# Nanobody variants against General stress protein 26 from Cohnella

The target, General stress protein 26: MSDLEKKLTETIGKYKFGAFATVHDGQPSLRYMRVFNDGLTILLATHRDTHKVDELKANPKASLLLGLEGRIWPGEIVEVQGEVAISTDEELKSEVWKGYFEKWLDGPQDPDYVILKLAPTLILYTEKDGEQQTWRPS

The starting nanobody binder, numbered sequentially rather than by an antibody scheme: EVQLVESGGGLVQPGGSLRLSCAASGFTFRSYFMSWVRQAPGKGLEWIGRITEKSRAKYNPSLQSLVTISRDNSKNTLYLQMNSLRAEDTATYYCARLNFDQGTSDYWGQGTTVTVSS

Predicted structure:
């Protein structure tokens, strides 16, 4: 793992929430989501019965913006662009599960519980001093 | 600005039925899970249920036979149908928008009062 990849992994891991964008018939749709990561792979827990899941089945392209959790600008900003795979892997669902999910879901084995795995194709990182770095897969 | 306005409360006889409405504005209603919560006089909040973006409902098991939650995304309106009402169902009924990431309700209406005569 490169030094940039280590830095991005740590930086992404600092943030609990991000603005997650999907596409519906050319129209962007946004919502805040709880964010987890495994290295540079972004993990988002959701309910199968949401419009964002239908949108991702039709068009897997998505974006995530991190860094504005009440912080005063300028601060660290991470924009992730990539493609989403929808996962029902039981081990992954158990690892990501949080107790407060019970308002939407009937536990980590709920068949309506899915994980959105955002695989980055581009990461734009703006450091606290305003310098920007770009990451792409090799 | 997010607004939730409940209506349809009032006096009803035991065994009667009521349909409550919640008019939503200031946000993209179809993109949120919604919920109903009630508070009987002198008691804490009691969760009734929630409904997904695609109109699939989950209920408090103790109230499941009493209530039906529905929504009309074209009218930005949430509904609570209540049947076979009893005196213990006297309460103020609130609609609320679920905050996806907090697992809590982030915006509430003012509530509408249902009184079931004993």
């Amino acid at each position: 793992m490169s030094d940039l990849e280590k830095k991005l992994t740590e930086t992404i891991g600092k943030y609990k929430f991000g603005a997650f964008a999907t596409v519906h018939d050319g129209q962007p749709s946004l919502r805040y989501m709880r964010v987890f990561n495994d290295g540079l792979t972004i993990l988002l827990a959701t309910h199968r019965d949401t419009h964002k899941v239908d949108e991702l089945k039709a068009n897997p392209k998505a974006s995530l913006l991190l860094g504005l959790e009440g912080r005063i600008w300028p601060g660290e900003i991470v924009e992730v662009q990539g493609e989403v795979a929808i996962s029902t892997d039981e081990e992954l669902k158990s690892e990501v599960w949080k107790g407060y999910f019970e308002k939407w879901l009937d536990g980590p084995q709920d068949p309506d519980y899915v994980i959105l795995k955002l695989a980055p194709t581009l990461i734009l990182y703006t450091e606290k001093d305003g310098e920007q770095q770009t990451w792409r897969p090799s | 600005e997010v607004q939730l306005v409940e209506s349809g409360g009032g006096l009803v006889q035991p065994g009667g039925s009521l349909r409550l409405s919640c008019a939503a504005s200031g946000f993209t209603f179809r993109s949120y899970f919604m919920s109903w919560v009630r508070q009987a006089p002198g008691k804490g909040l009691e969760w009734i249920g929630r409904i997904t973006e695609k109109s699939r409902a989950k209920y408090n098991p103790s109230l499941q036979s009493l209530v039906t939650i529905s929504r009309d995304n074209s009218k930005n309106t949430l509904y609570l149908q209540m049947n076979s009402l009893r005196a213990e169902d006297t309460a103020t009924y609130y609609c609320a928008r679920l905050n996806f990431d907090q697992g809590t309700s982030d915006y509430w209406g003012q509530g509408t009062t249902v009184t079931v005569s004993s």

All structures and binding outcomes described here are computed predictions, not measurements.

## Round 1

Two mutations alter the binder's CDR2 loop: threonine 52 to asparagine and lysine 54 to tyrosine. Both original residues lie against target Asp49, with Thr52 hydrogen-bonding to it and Lys54 forming a salt bridge to target Asp54. With this pair built in, the target is predicted to find the binder a far looser partner.

The variant cannot be placed reliably, so its contacts are unknown. Disturbing polar partners of this acidic patch is a plausible cause. The start remains the best design so far.

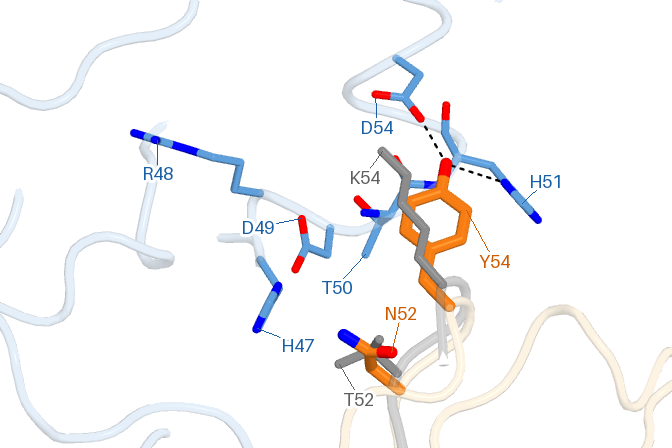
Threonine 52 to asparagine and lysine 54 to tyrosine, old side chains gray and new ones orange, with target Asp49, His51 and Asp54 in blue. Each close-up shows one of several predicted models, with close polar atoms joined by dashes; the text counts only contacts that most of the models share.

## Round 2

The binder takes phenylalanine 33 to tyrosine in CDR1 and phenylalanine 100 to arginine in CDR3. Phe33 rests on target His47 and Thr50, and Phe100 on target Thr46 and Trp104. Once both are changed, the binder is expected to grip about as tightly as before, and neither mutation is kept.

The binder shifts. Both new residues contact target His47, and Tyr33 also reaches target Trp104. Hydrogen bonds lost elsewhere may be offset by new ones from binder Arg50 to the target backbone.

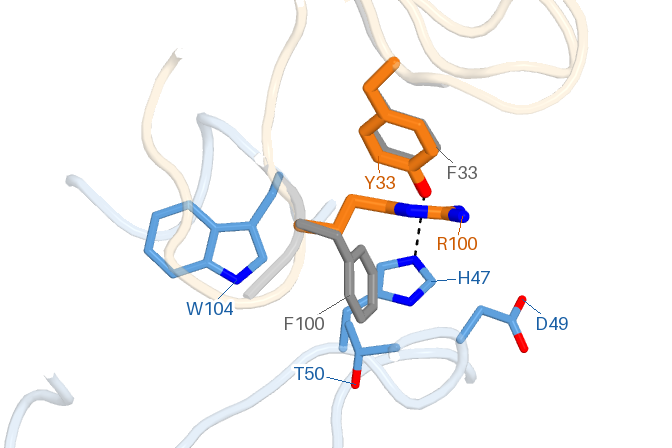
Phenylalanine 33 to tyrosine and phenylalanine 100 to arginine near target His47 and Trp104, with the old binder laid onto the new pose.

## Round 3

Lysine 54 to glycine removes the binder side chain that meets target Asp49 and Asp54. The predicted effect is reduced engagement, so lysine stays.

No dependable pose emerges. The likely cost is a lost positive charge beside two acids, perhaps along with a floppier loop.

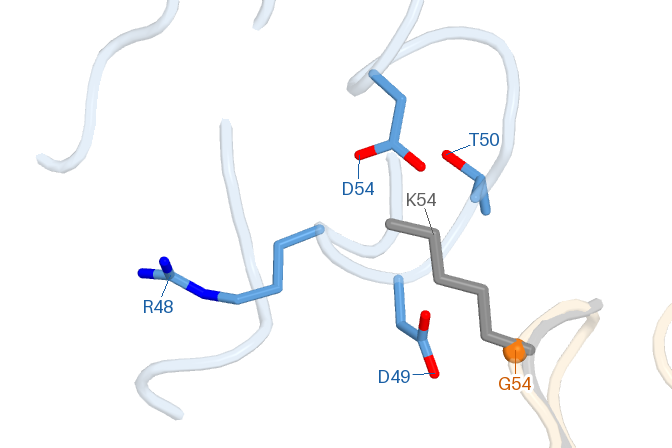
Lysine 54 to glycine, beside target Asp49 and Asp54.

## Round 4

Phenylalanine 33 to leucine comes with aspartate 101 to histidine in the binder's CDR3. Phe33 contacts target His47 and Thr50, and Asp101 touches target Met33. The variant shows reduced predicted binding and is set aside.

Its placement is uncertain. Leucine may be a poor substitute for a flat ring, though either mutation could be responsible.

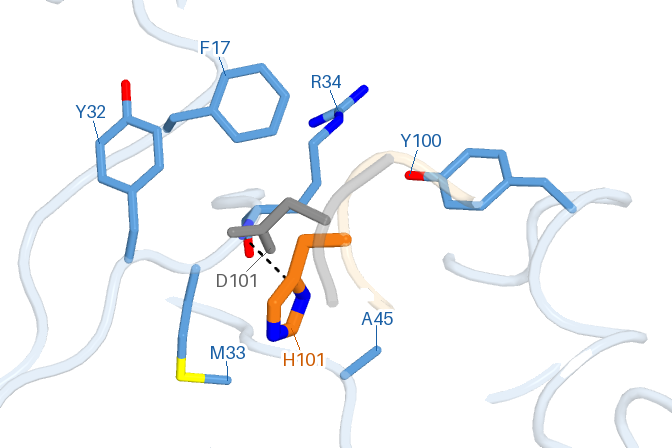
Aspartate 101 to histidine, near target Phe17, Tyr32 and Met33.

## Round 5

Glutamine 102 to valine changes a binder CDR3 residue that leans on target Phe17. With valine there, the target is expected to find an essentially unchanged partner, and glutamine stays.

Valine meets the same ring, suggesting that this contact does not need glutamine's amide.

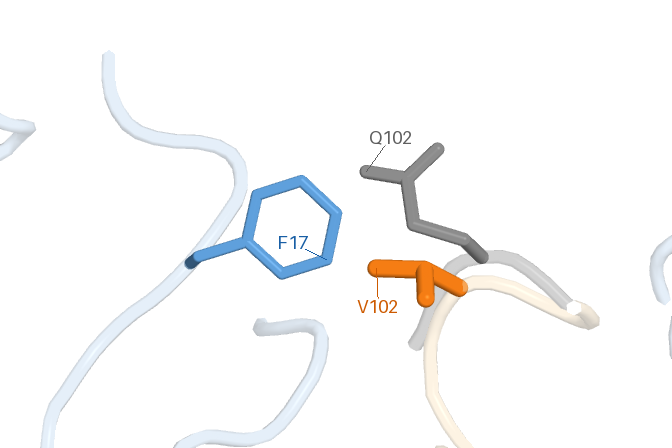
Glutamine 102 to valine, beside target Phe17.

## Round 6

Phenylalanine 33 to tyrosine now comes alone, adding a hydroxyl to the binder ring that sits on target His47 and Thr50. Once it is made, the predicted grip is far looser than that of the best design so far.

The model settles on no clear pose. The hydroxyl may not fit the original arrangement, and perhaps the shift in round 2 makes room for it.

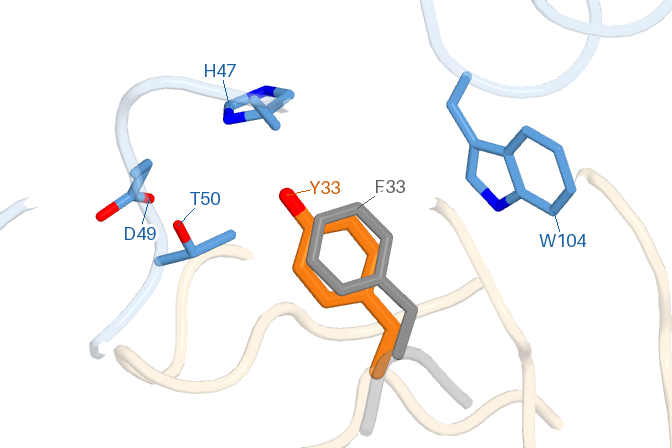
Phenylalanine 33 to tyrosine, among target His47, Asp49, Thr50 and Trp104.

## Round 7

Aspartate 101 to proline puts a rigid residue where the binder touches target Met33. Modelled engagement is comparable to that of the best design so far, and aspartate stays.

Proline only grazes target Phe17, Met33, Arg34 and Tyr100. The aspartate's charge seems dispensable in this design.

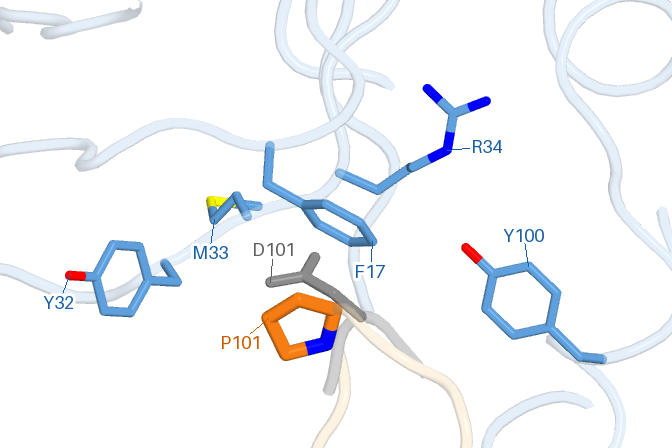
Aspartate 101 to proline, near target Phe17, Met33, Arg34 and Tyr100.

## Round 8

The binder receives phenylalanine 33 to asparagine and, in CDR2, lysine 58 to glutamate. The ring lies on target His47 and Thr50, while the lysine forms a salt bridge with target Asp106. This variant shows greatly reduced computed binding.

Its contacts cannot be assigned. Losing the ring and placing an acid opposite another acid could each contribute.

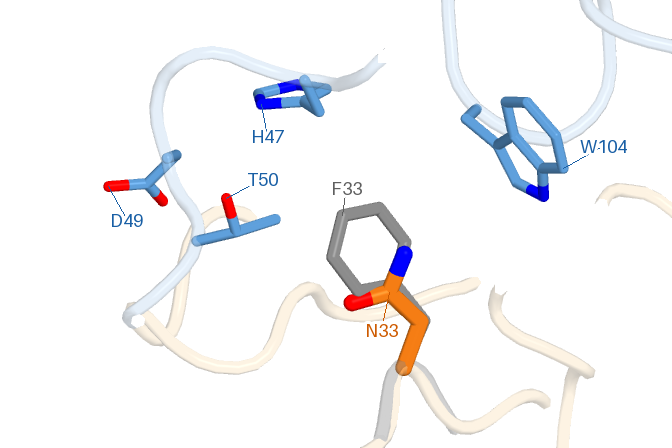
Phenylalanine 33 to asparagine near target His47 and Thr50, with the variant laid onto the earlier pose.

## Round 9

Phenylalanine 33 to arginine joins glycine 103 to glutamate in the binder's CDR3. Phe33 meets target His47 and Thr50, and Gly103 brushes target Tyr100, Lys103 and Trp104. With both mutations, the target is predicted to find a looser partner.

There is no trustworthy pose to inspect. Burying charges among aromatic residues may be costly, but the two effects cannot be separated.

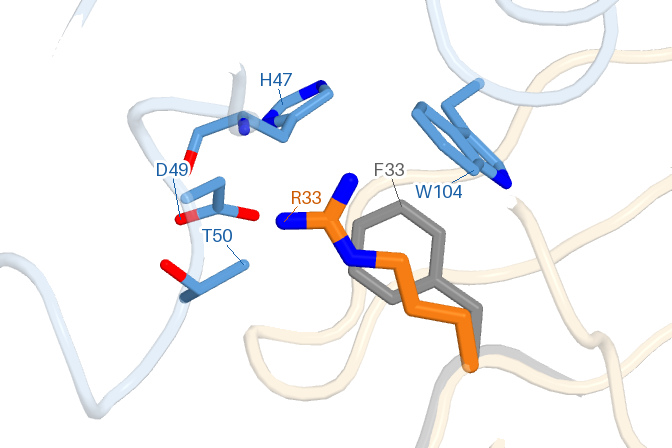
Phenylalanine 33 to arginine near target His47 and Trp104, with the variant laid onto the earlier pose.

## Round 10

Phenylalanine 33 to asparagine, by itself, swaps the binder's ring against target His47 and Thr50 for a small amide. After this change, the binder is expected to hold on far more loosely.

The pose is again unresolved. This mutation alone could account for round 8, probably because asparagine lacks the ring's broad nonpolar face.

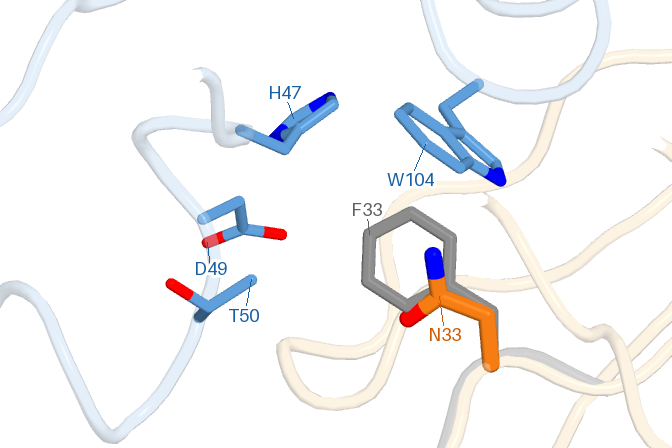
Phenylalanine 33 to asparagine, overlaid on the earlier pose, with target His47, Asp49, Thr50 and Trp104.

## Round 11

Lysine 58 to histidine replaces the binder's salt-bridge partner for target Asp106. Predicted engagement is about the same, and lysine stays.

Histidine hardly reaches Asp106, while binder Lys54 gains a salt bridge to target Asp49. Either the original bridge matters little or the new one compensates.

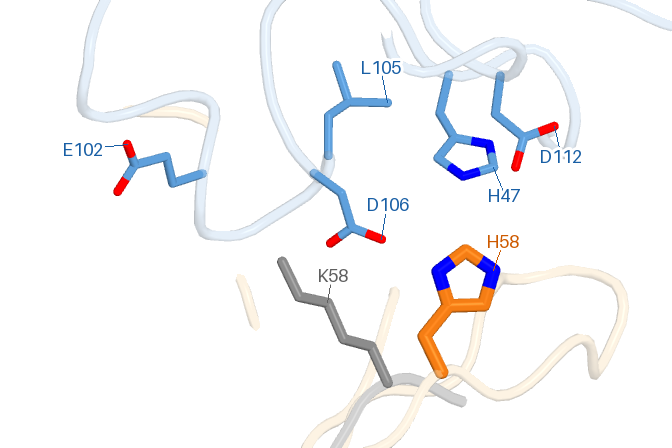
Lysine 58 to histidine, near target Leu105, Asp106 and Asp112.

## Round 12

Arginine 50 to methionine and lysine 54 to aspartate both fall in the binder's CDR2. Arg50 hydrogen-bonds to the backbone of target Trp104, and Lys54 meets target Asp49 and Asp54. The variant shows much weaker predicted binding.

No reliable complex results. Repulsion between the new aspartate and the target's acids would fit round 3, though this pair alone cannot establish the cause.

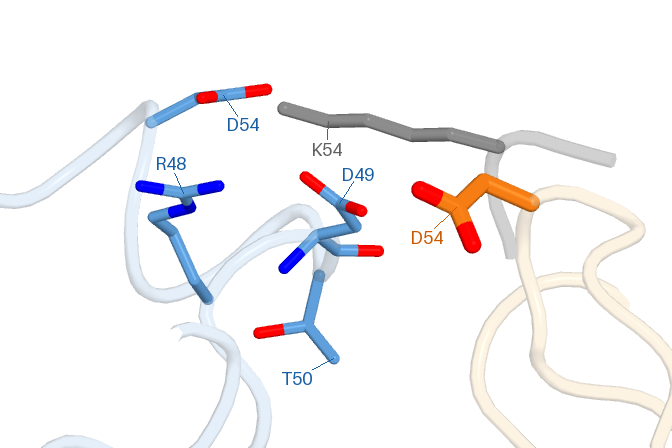
Lysine 54 to aspartate, beside target Asp49 and Asp54.

## Round 13

The binder takes glutamate 53 to tyrosine in CDR2 and aspartate 101 to methionine. Glu53 lies against target Thr50 and His51, hydrogen-bonding to the histidine's backbone and side chain, while Asp101 touches target Met33. With these installed, the target is expected to find a far looser partner.

The new contacts are uncertain. Since position 101 tolerates proline, suspicion falls on losing Glu53, but methionine is not cleared.

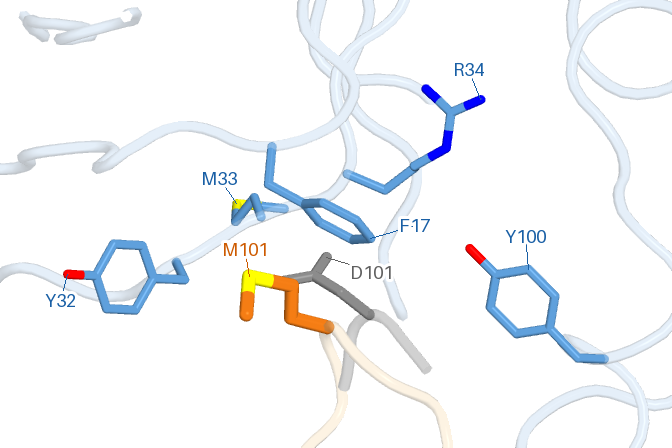
Aspartate 101 to methionine, near target Phe17, Met33 and Tyr100.

## Round 14

Arginine 50 to lysine accompanies phenylalanine 100 to tyrosine in the binder. Arg50 bonds to the backbone of target Trp104, and Phe100 rests on target Thr46 and Trp104. Once both are made, the modelled grip is about as tight as before, so the start is still the best design so far.

Both new residues contact Trp104. Binder Tyr100 hydrogen-bonds to target Lys52, and binder Lys54 gains a salt bridge to target Asp49. These conservative swaps seem to trade contacts of similar value.

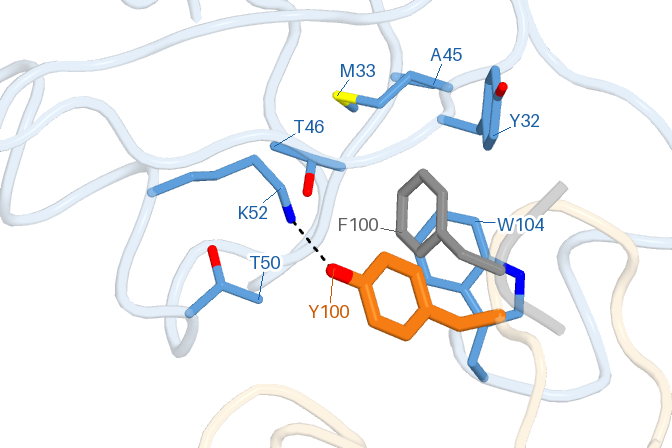
Phenylalanine 100 to tyrosine, near target Thr46, Lys52 and Trp104.

## Round 15

Arginine 50 to methionine, alone, replaces the binder's hydrogen-bond donor to the backbone of target Trp104. Predicted engagement is greatly improved, and this becomes the best design so far.

Binder Met50 and Lys58 now both press against Trp104, while binder Arg30 loses its backbone hydrogen bond to target His51. A flexible, uncharged side chain probably suits the tryptophan better than arginine or lysine, whose charges are costly to bury. The result also points to lysine 54 to aspartate as the liability in round 12.

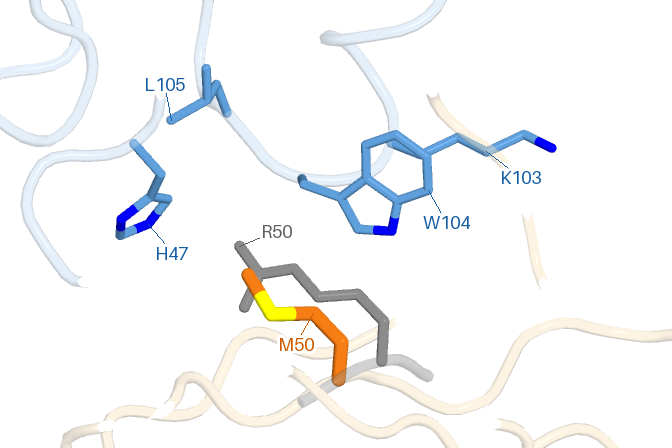
Arginine 50 to methionine, with target His47, Lys103, Trp104 and Leu105.

## Round 16

The Met50 binder receives glutamine 102 to valine and glycine 103 to proline. Here Gln102 only skims target Tyr32 and Tyr100, and Gly103 skims target Tyr100 and Trp104. The variant shows reduced predicted binding and is dropped.

Val102 contacts target Phe17, Tyr32 and Met33, and Pro103 meets target Phe17 and Tyr100. Binder Arg30 gains hydrogen bonds to target His51, but binder Glu53 loses its bond to that side chain. Binder Phe33 and Lys58 also lose contact with target Asp49 and Trp104, respectively. A stiffer CDR3 may gain local contact at the expense of the wider fit.

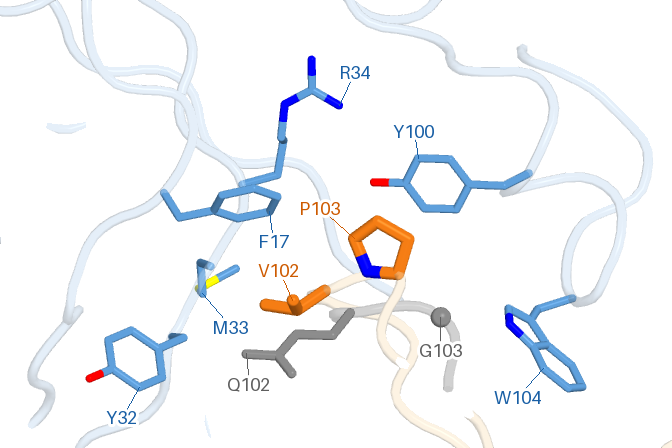
Glutamine 102 to valine and glycine 103 to proline, near target Phe17, Tyr32, Met33 and Tyr100.

## Round 17

The Met50 binder next takes arginine 30 to serine in CDR1 and serine 105 to methionine in CDR3. Neither original residue touches the target consistently. With both mutations, the target is predicted to find a tighter partner, and the pair is carried forward.

The new residues make no lasting contact either, although binder framework residue Trp47 now rests on target Trp104. Direct contacts do not explain the gain, which may come from altered loop shape.

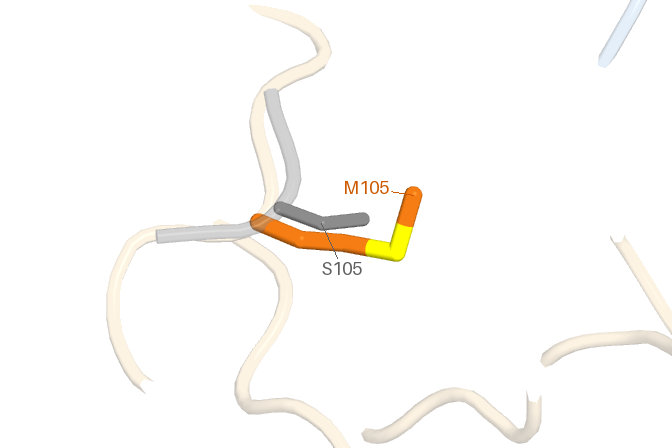
Serine 105 to methionine, with no target residue close enough to be drawn.

## Round 18

Glutamine 102 to methionine and glycine 103 to asparagine are added to that binder. The original residues only brush target Tyr32 and Trp104, respectively. Once both are made, the binder is expected to grip more tightly than the best design so far, and both are kept.

Met102 lies against target Phe17 and Tyr32. Asn103 contacts target Tyr100 and Trp104 and hydrogen-bonds to the latter. Together they probably fill this aromatic surface better, though neither can be credited alone.

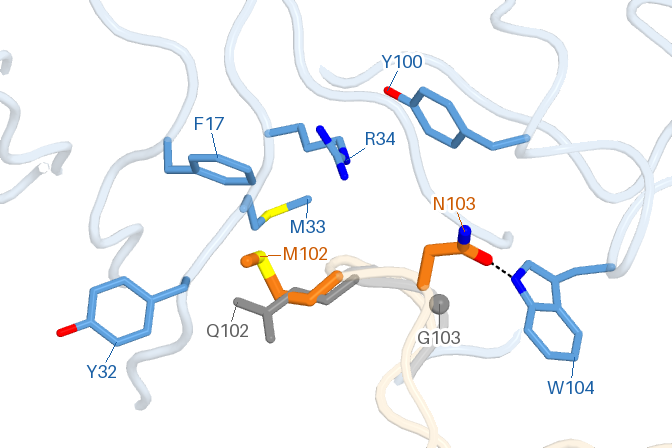
Glutamine 102 to methionine and glycine 103 to asparagine, near target Phe17, Tyr32, Tyr100 and Trp104.

## What the target wants from a binder

The best design overall comes from round 18 and is predicted to bind far better than the start. It carries Ser30, Met50, Met102, Asn103 and Met105.

Its sequence: EVQLVESGGGLVQPGGSLRLSCAASGFTFSSYFMSWVRQAPGKGLEWIGMITEKSRAKYNPSLQSLVTISRDNSKNTLYLQMNSLRAEDTATYYCARLNFDMNTMDYWGQGTTVTVSS

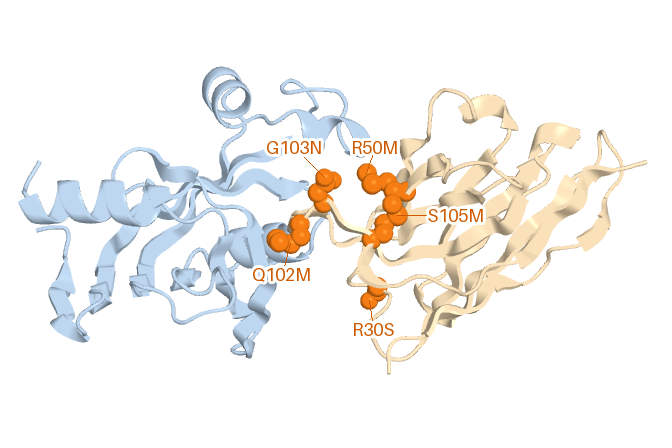
The final complex, with the target pale blue, the binder pale orange and side chains that differ from the start as orange spheres.

The predictions favor surrounding target Trp104 with largely nonpolar surface, supplied by binder Trp47, Met50, Leu98 and Phe100. Methionine in place of a positive charge at binder position 50 is the clearest single gain. Binder Met102 and Asn103 are favored as a pair against the neighbouring aromatic residues, while the benefit of Ser30 with Met105 appears indirect.

Along the target's stretch from His47 to Asp54, the predictions favor phenylalanine at binder position 33 and a polar CDR2. Binder Thr52 and Glu53 hydrogen-bond to target Asp49 and His51, respectively. Binder Lys54 pairs with target Asp54, and binder Arg56, never varied here, pairs with target Asp49 and Asp112. Binder positions 58, 101 and 102 each tolerate the single substitution tried.

The predictions argue against making binder position 33 polar on its own, and against removing or reversing the charge at position 54. They also disfavor valine and proline together at binder positions 102 and 103, where added local contact comes with a poorer overall result.